# Nanobody design against an actinomycete heavy metal-binding protein

Target, a heavy metal-binding protein from Actinomycetes: MTHVTFSTTGFTCPSCVKKIEKTVGRLAGVDDVAVMFNANKVRVTFDETAQQADTIARTIADLGYPVTATSRPVAV

Starting nanobody, numbered sequentially along the chain: QVQLQESGGGLVQAGGSLRLSCAASGSTSGIKRNGWYRQAPGKQRELLASINSNGYAGYADSVKDRFTISRDNAKNTVYLQINSLKPEDTAVYYCNSVRADDEYNRRQYWGQGTQVTVSS

This is the structural model for those sequences.
Amino acid sequence: MTHVTFSTTGFTCPSCVKKIEKTVGRLAGVDDVAVMFNANKVRVTFDETAQQADTIARTIADLGYPVTATSRPVAV
Amino acid sequence: QVQLQESGGGLVQAGGSLRLSCAASGSTSGIKRNGWYRQAPGKQRELLASINSNGYAGYADSVKDRFTISRDNAKNTVYLQINSLKPEDTAVYYCNSVRADDEYNRRQYWGQGTQVTVSS
């Protein structure tokens, strides 16, 4: 399992939280999605054999939340 | 601390359906994801479907229109409905649970597997 935090922008309303949780959570191999609204961050834990951080970042950006930074992966 | 038991496999003709079950027991609090994998002889184990901590289900592209994962929390049981079966779906099917002990420690638990054999 891999733990990655994405720094984002564009969090303007609470509906961002649910939109990201749903869309990223429907990607295969995702364990959990934690949207830290006030910190402008999304933390995702996922199966790195079935899912990639680049795909997750692209998914978040496609929802309208540009990804400005991606943390180093942490094995969990 | 988590024991998983698959059931529902067997021999079925092509085009048929099966419903696989995965009963969980033990320390089931803290489970973050349930999943179904399969492994055919000589192939790597592959993820088919998962249901995450928020209840959202995800599927591998190869199965997304034929397989459905569901969860019954009252029974601590996860299901995989597998429809329109093909001979290439023949494999041992494993259920999997991921439990978080804390923010930085996850454990995976696996069942023993159930054989699904699809004849033409």
């Amino acid at each position: 399992m891999t733990h990655v935090t994405f720094s984002t922008t564009g969090f303007t309303c609470p509906s961002c939280v649910k939109k990201i949780e749903k869309t990223v959570g429907r990607l295969a191999g995702v364990d959990d999605v934690a949207v830290m609204f006030n910190a402008n961050k999304v933390r995702v834990t996922f199966d790195e054999t079935a899912q990639q951080a680049d795909t997750i970042a692209r998914t978040i950006a496609d929802l309208g939340y540009p990804v400005t930074a991606t943390s180093r992966p942490v094995a969990v | 601390q988590v024991q998983l038991q698959e059931s529902g496999g067997g021999l079925v003709q092509a085009g048929g359906s099966l419903r696989l079950s995965c009963a969980a027991s033990g320390s089931t609090s803290g489970i973050k994801r349930n999943g179904w994998y399969r492994q055919a002889p000589g192939k790597q184990r592959e993820l088919l479907a998962s249901i995450n901590s928020n209840g959202y289900a995800g599927y591998a592209d190869s199965v997304k229109d034929r397989f459905t994962i569901s969860r019954d929390n009252a029974k601590n049981t996860v299901y995989l409905q597998i429809n329109s079966l093909k001979p290439e779906d023949t494999a041992v099917y494993y259920c999997n649970s991921v439990r978080a002990d804390d923010e930085y420690n996850r454990r995976q638990y696996w069942g023993q597997g159930t054989q699904v054999t699809v004849s033409s």

Every structure and every effect on binding described here is a computational prediction, not a measurement.

## CDR3 and CDR2 at the target's strands and loops

The first mutant changes arginine 106 to leucine in the binder's CDR3. The arginine forms salt bridges with target Asp31 and Asp32 and rests against Thr45 and Val76. The predicted interface is far worse than that of the current lead, the starting nanobody. No reliable binding mode emerges, probably because leucine offers a hydrophobic surface but no charge to pair with the two carboxylates.

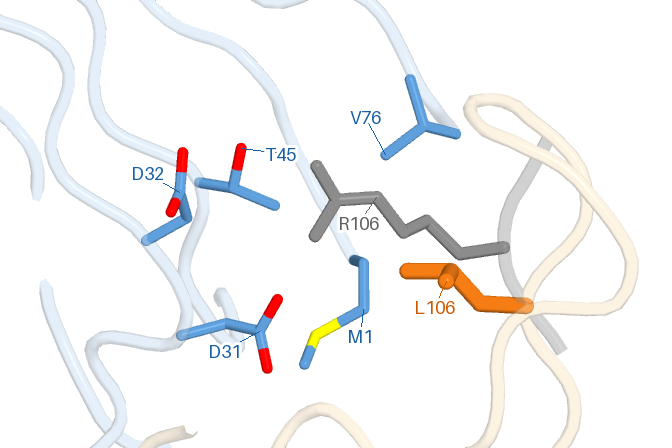
Arginine 106 to leucine beside target Asp31, Asp32, Thr45 and Val76, with the old side chain in gray, the new one in orange and target residues in blue. The close-ups each come from a single predicted structure, whose polar contacts are dashed; some don't hold up in repeat predictions, and the text doesn't count them.

Next comes glycine 58 to alanine in CDR2, where the glycine only grazes target Arg26, Leu27 and Ala28. Predicted binding is greatly diminished, and the complex cannot be modelled with confidence. Such light contact hardly explains the result, though the site may lack room for a methyl group or need a backbone shape that favors glycine.

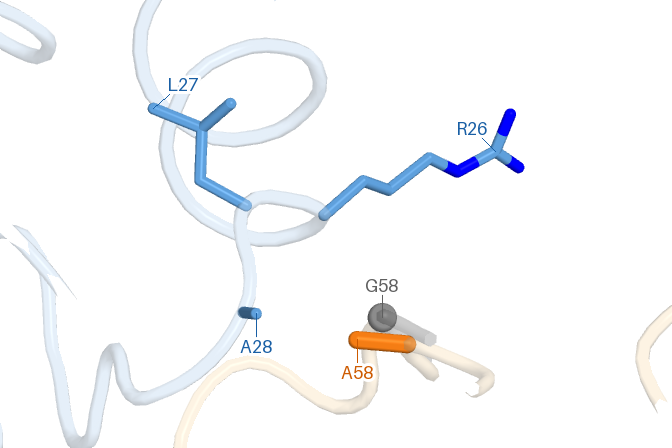
Glycine 58 to alanine, with target Arg26, Leu27 and Ala28.

Changing arginine 106 to serine replaces the binder side chain that bridges to target Asp31 and Asp32. The edit makes predicted binding much weaker, with no dependable placement on the target. Serine is polar, but it is presumably too short to reach Thr45 and Val76, and it cannot form a salt bridge.

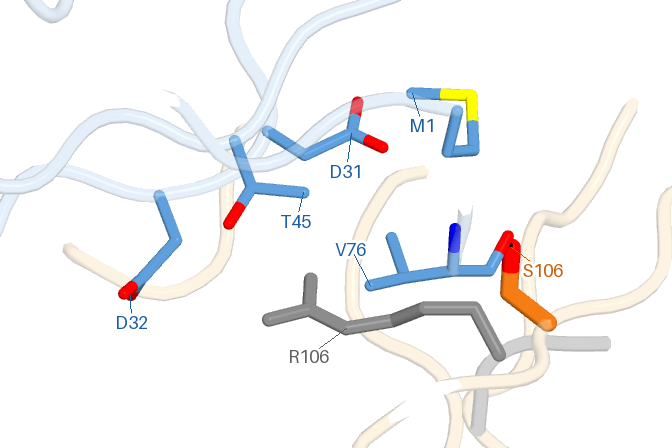
Arginine 106 to serine, near target Asp31, Asp32, Thr45 and Val76.

Serine 50 to alanine alters a CDR2 residue that hydrogen bonds to the backbone of target Gly29. The modelled interface is far poorer than the current lead's, and the nanobody's position becomes uncertain. Alanine is serine without the hydroxyl, so the likely cause is the loss of that hydrogen bond.

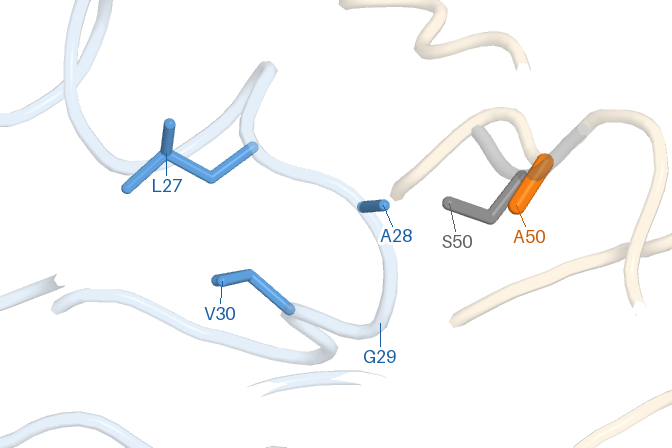
Serine 50 to alanine, facing target Leu27, Ala28, Gly29 and Val30.

The following mutant takes glycine 58 to leucine, at the binder's light contact with target Arg26 to Ala28. Binding is expected to fall sharply, and no convincing complex forms. With both alanine and leucine faring badly, this position seems to need the absence of a side chain, whether for space or for backbone geometry.

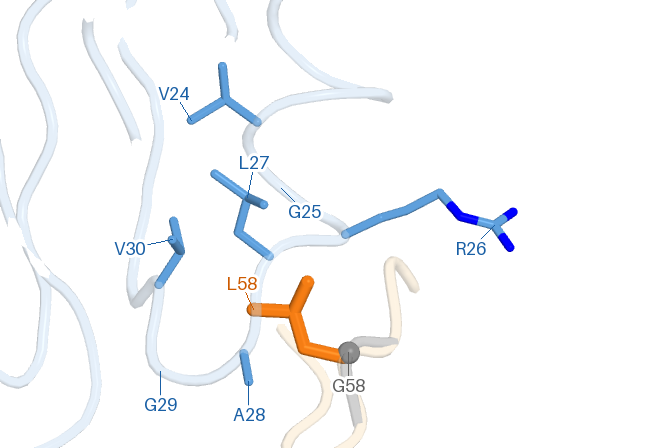
Glycine 58 to leucine, overlaid on the earlier design's pose, with target Val24 through Val30.

Arginine 106 to lysine puts a different basic group where the binder pairs with target Asp31 and Asp32. This makes predicted binding weaker, though less drastically than leucine or serine does. Lysine still lies against target Thr45 and Val76 but makes neither salt bridge. Elsewhere, binder Ser53 gains a hydrogen bond to target Asp32, and binder Arg33 stops packing against target Gly29. A long, positive side chain appears to preserve the binding mode, while arginine's broad guanidinium group is better at engaging the carboxylates. The starting nanobody remains the current lead.

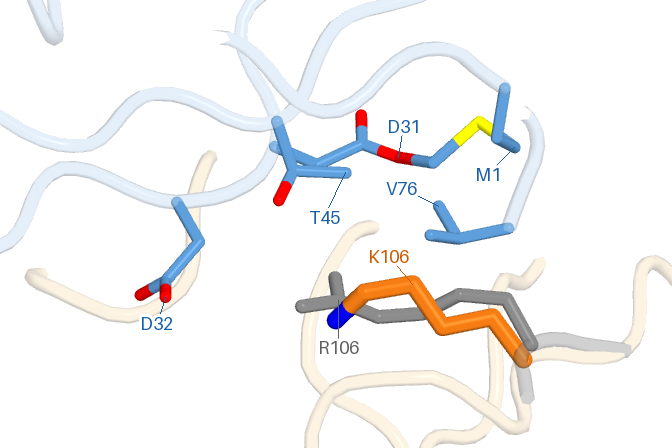
Arginine 106 to lysine, among target Met1, Asp31, Asp32, Thr45 and Val76.

## The flanks of CDR2 and CDR1

Tyrosine 59 to glycine removes a CDR2 ring that only brushes target Ala28. The predicted interface is about equal to that of the current lead. The glycine sits in faint contact with target Arg26 and Ala28, and binder Asn52 picks up packing against target Gly25. The ring apparently contributes little to the interface, and the edit is not carried forward.

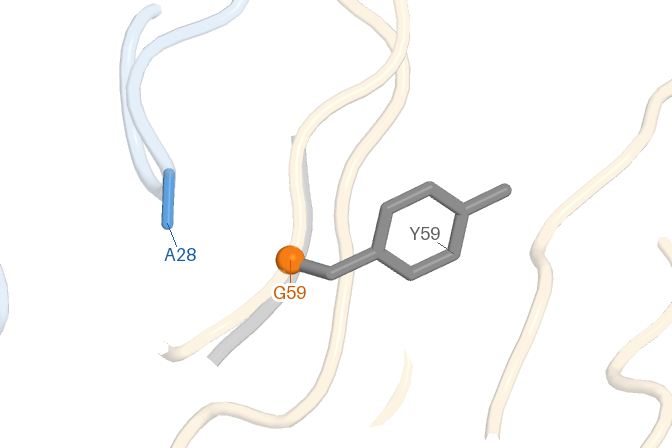
Tyrosine 59 to glycine, next to target Ala28.

In the binder's CDR1, threonine 28 to isoleucine changes a residue with no consistent contact with the target. Predicted binding is essentially unaffected. Isoleucine also stays clear of the target, which probably explains the indifference, although binder Asn52 no longer packs against target Asp31. The current lead keeps its threonine.

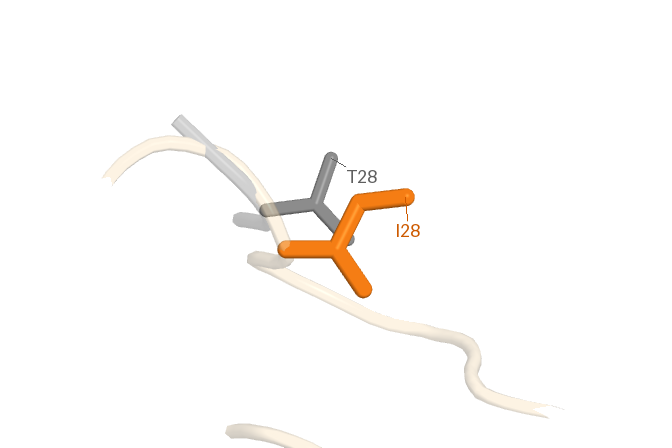
Threonine 28 to isoleucine, with no target residue close enough to be drawn.

Tyrosine 59 to isoleucine swaps the binder ring that skims target Ala28 for a branched aliphatic group. The edit makes computed binding no different to speak of, and tyrosine stays. Like glycine, isoleucine makes only glancing contact with target Arg26 and Ala28. Three very different residues perform alike here, which suggests that position 59 is peripheral, unlike its neighbor Gly58.

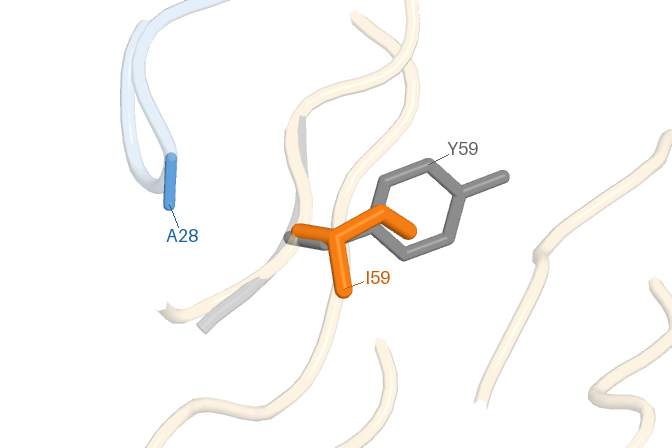
Tyrosine 59 to isoleucine, next to target Ala28.

## CDR1 and CDR2, from target Asp31 to the helix

Arginine 33 to serine shortens a CDR1 residue that packs against target Gly29 and Asp31 and forms a salt bridge with Asp31. The predicted interface is better than that of the current lead, and this mutant takes its place. Ser33 hydrogen bonds to target Asp31 and still packs against it. Binder Lys32 now lies against target Asp32 and binder Ser53 hydrogen bonds to that aspartate, while binder Arg106 gives up its salt bridge there. A compact donor may satisfy Asp31 while letting the neighboring residues settle closer to the strand.

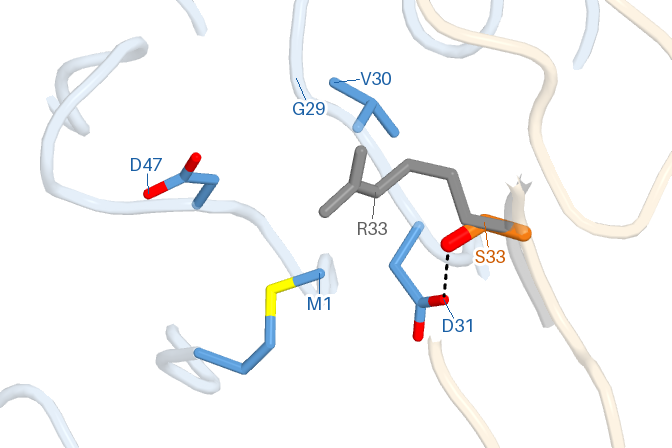
Arginine 33 to serine, with target Met1, Gly29, Val30, Asp31 and Asp47.

On this new background, serine 33 to tryptophan replaces the binder hydroxyl that bonds to target Asp31. Predicted binding is severely diminished, and no trustworthy arrangement of the two proteins is found. Size alone is an incomplete explanation, since arginine is accommodated here. Arginine can bend and pair with the aspartate, however, whereas a rigid indole probably crowds the site.

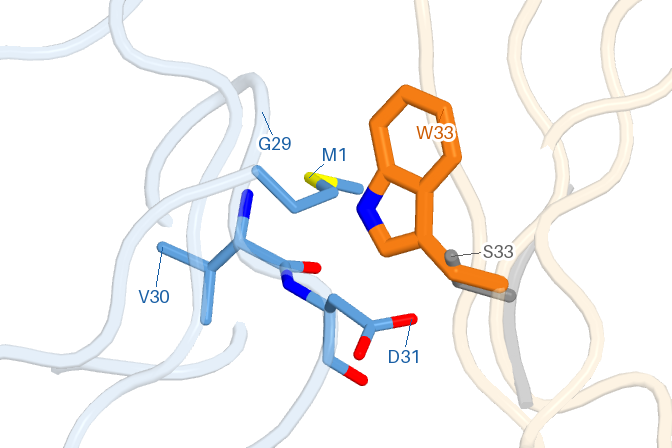
Serine 33 to tryptophan, overlaid on the earlier design's pose, with target Met1, Gly29, Val30 and Asp31.

Serine 50 to phenylalanine puts a ring at the binder's hydrogen bond to the backbone of target Gly29. This makes predicted binding much weaker and leaves the docking unresolved. Phenylalanine, like alanine, has no hydroxyl to offer, and its bulk may also hold the target loop away from the nanobody.

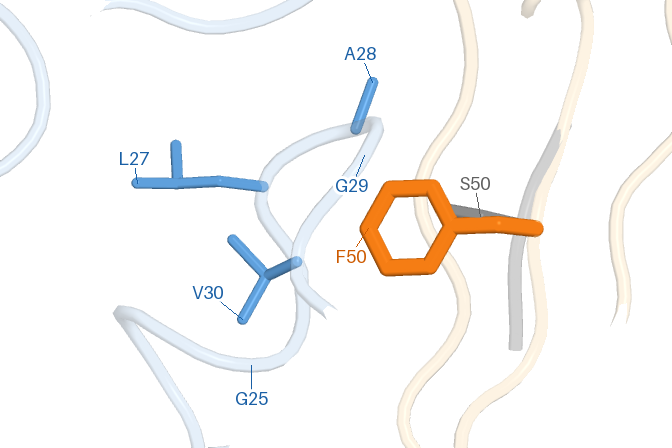
Serine 50 to phenylalanine, overlaid on the earlier design's pose, with target Gly25 and Leu27 through Val30.

Lysine 32 to asparagine changes a CDR1 residue that, in the current lead, packs against target Asp32 and forms a salt bridge with it. The modelled interface improves, and this mutant, carrying both Asn32 and Ser33, becomes the current lead. Asn32 hydrogen bonds to target Asp31 instead. As at position 33, a long basic residue gives way to a short neutral donor. One plausible reading is that a well-placed hydrogen bond to Asp31 is worth more than an ion pair made by a flexible lysine.

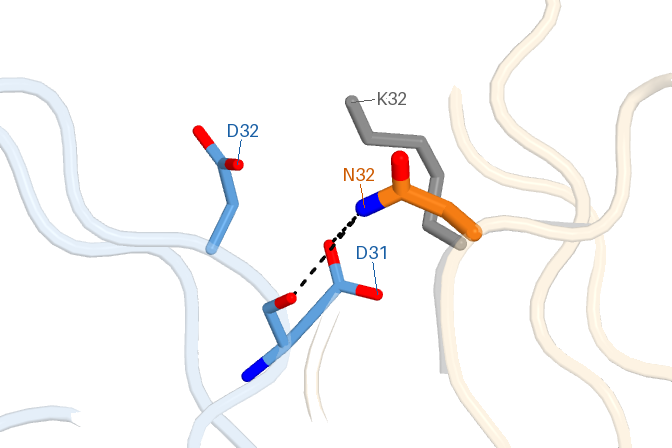
Lysine 32 to asparagine, beside target Asp31 and Asp32.

The next mutant changes asparagine 32 to aspartate, at the binder amide that bonds to target Asp31. Binding is predicted to be greatly reduced, and no credible complex is obtained. The two side chains have nearly the same shape, so chemistry is the likely cause. Aspartate loses the hydrogen bond donor and brings a negative charge up to target Asp31 and Asp32.

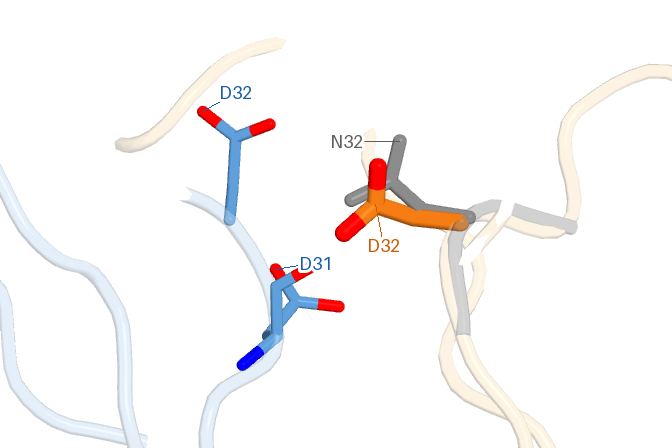
Asparagine 32 to aspartate, overlaid on the earlier design's pose, with target Asp31 and Asp32.

In CDR2, asparagine 52 to methionine alters a residue that packs against target Asp31. The edit makes computed binding far weaker, with no well-defined binding mode. A longer, nonpolar chain may fit poorly beside the aspartate. It could also disturb the adjacent binder Ser53, whose backbone hydrogen bonds to the backbone of target Asp31.

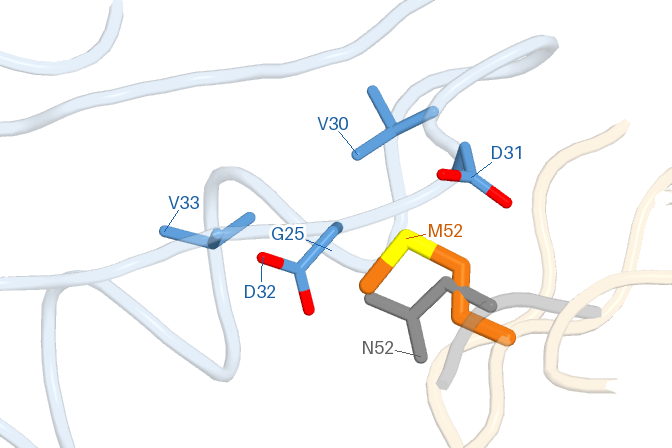
Asparagine 52 to methionine, overlaid on the earlier design's pose, with target Gly25 and Val30 through Val33.

Asparagine 32 to tyrosine exchanges the binder amide at target Asp31 for a phenol. The predicted interface is far worse than the current lead's. Tyr32 packs against Asp31 without hydrogen bonding to it, and the losses spread. Binder Ser50 loses its bond to the backbone of target Gly29, binder Ser53 loses one of its bonds to the backbone of target Asp31, and binder Tyr104 comes away from target His3. The ring seems to wedge the surfaces apart in a way that flexible lysine and small asparagine do not.

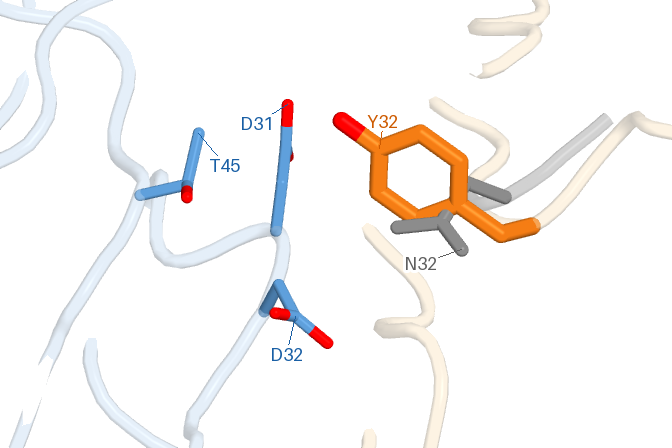
Asparagine 32 to tyrosine, near target Asp31, Asp32 and Thr45.

Another mutant takes serine 33 to histidine, where the binder's serine both touches and hydrogen bonds to target Asp31. Predicted binding drops steeply, and the nanobody cannot be placed reliably. Histidine can donate a hydrogen bond, so that ability alone seems insufficient. Together with tryptophan, it suggests that a rigid ring does not fit this position.

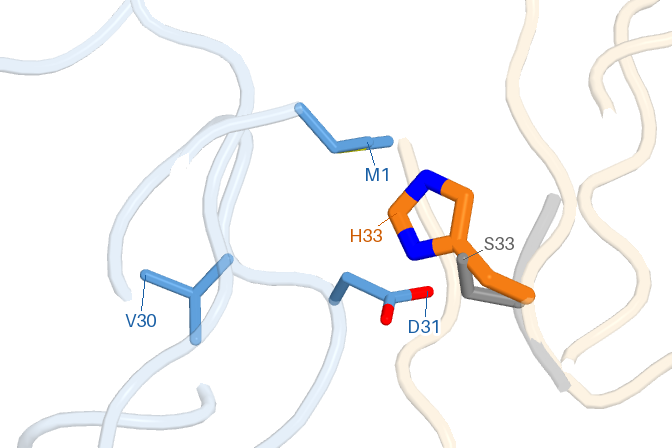
Serine 33 to histidine, with target Met1, Val30 and Asp31.

Asparagine 52 to tryptophan enlarges the CDR2 side chain that rests on target Asp31. This makes expected binding much weaker, and the model settles on no dependable complex. Methionine and tryptophan are both larger and more hydrophobic than asparagine, so the site probably prefers a compact polar residue, although these mutants cannot separate size from polarity.

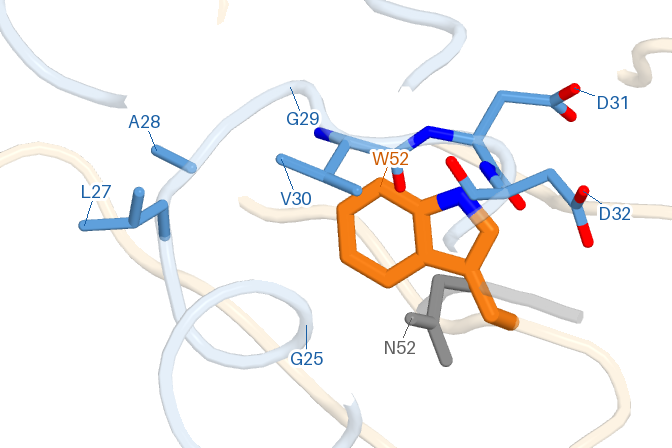
Asparagine 52 to tryptophan, overlaid on the earlier design's pose, with target Gly25 and Leu27 through Asp32.

Tyrosine 56 to arginine replaces the CDR2 ring that lies across Glu21, Lys22, Gly25 and Arg26 on the target's helix. The modelled interface is far poorer than that of the current lead. The nanobody adopts a different binding mode, with Arg56 against target Asn40. A flat ring probably suits the shallow patch at Gly25, whereas arginine, despite the nearby Glu21, may be repelled by Lys22 and Arg26.

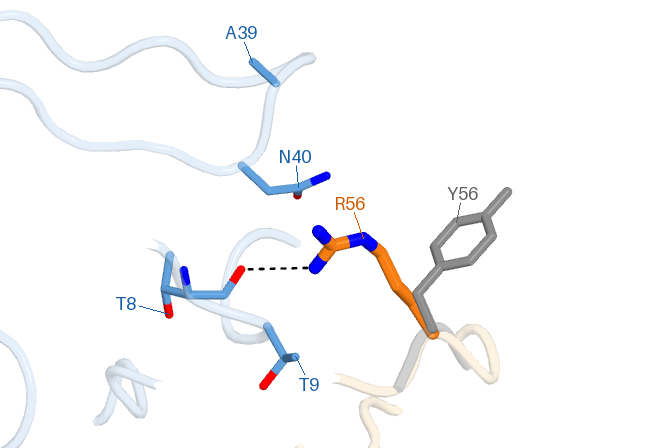
Tyrosine 56 to arginine, with the old binder overlaid on the new pose and target Thr8, Thr9, Ala39 and Asn40 drawn.

## The resulting nanobody

The best design carries two edits, arginine 33 to serine and lysine 32 to asparagine. Its interface is modelled with confidence, and its predicted binding is far better than that of the starting nanobody.

Final sequence: QVQLQESGGGLVQAGGSLRLSCAASGSTSGINSNGWYRQAPGKQRELLASINSNGYAGYADSVKDRFTISRDNAKNTVYLQINSLKPEDTAVYYCNSVRADDEYNRRQYWGQGTQVTVSS

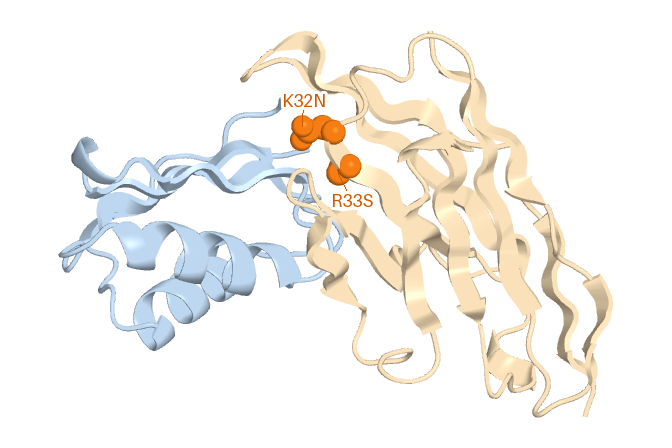
The final complex, with the target in pale blue, the binder in pale orange and the side chains that differ from the start as orange spheres.

## What the target wants from a binder

The predictions favor a close, polar fit around target Asp31. Binder Asn32 and Ser33 hydrogen bond to it, Asn52 packs against it, and Ser53 bonds to its backbone and to target Asp32. Short, neutral hydrogen bond donors do best at binder positions 32 and 33, outperforming basic residues even beside this acidic patch. At binder position 106, by contrast, arginine is the best residue tried, pairing with target Asp31 while packing against Met1, Thr45 and Val76.

Along the target's loop and helix, the predictions favor a serine hydroxyl at binder position 50 for the Gly29 backbone, glycine at 58, and tyrosine at 56 over Glu21 to Arg26. Binder Tyr37, Leu47, Val98, Glu103 and Tyr104 also contact the target, but they are untested. Binder positions 28 and 59 tolerate the edits tried without any predicted gain.

The changes to avoid, on these predictions, are rings at binder positions 32 and 33, negative charge at 32, larger hydrophobic residues at 52, arginine at 56, a side chain at 58, and loss of either the Ser50 hydroxyl or the Arg106 guanidinium.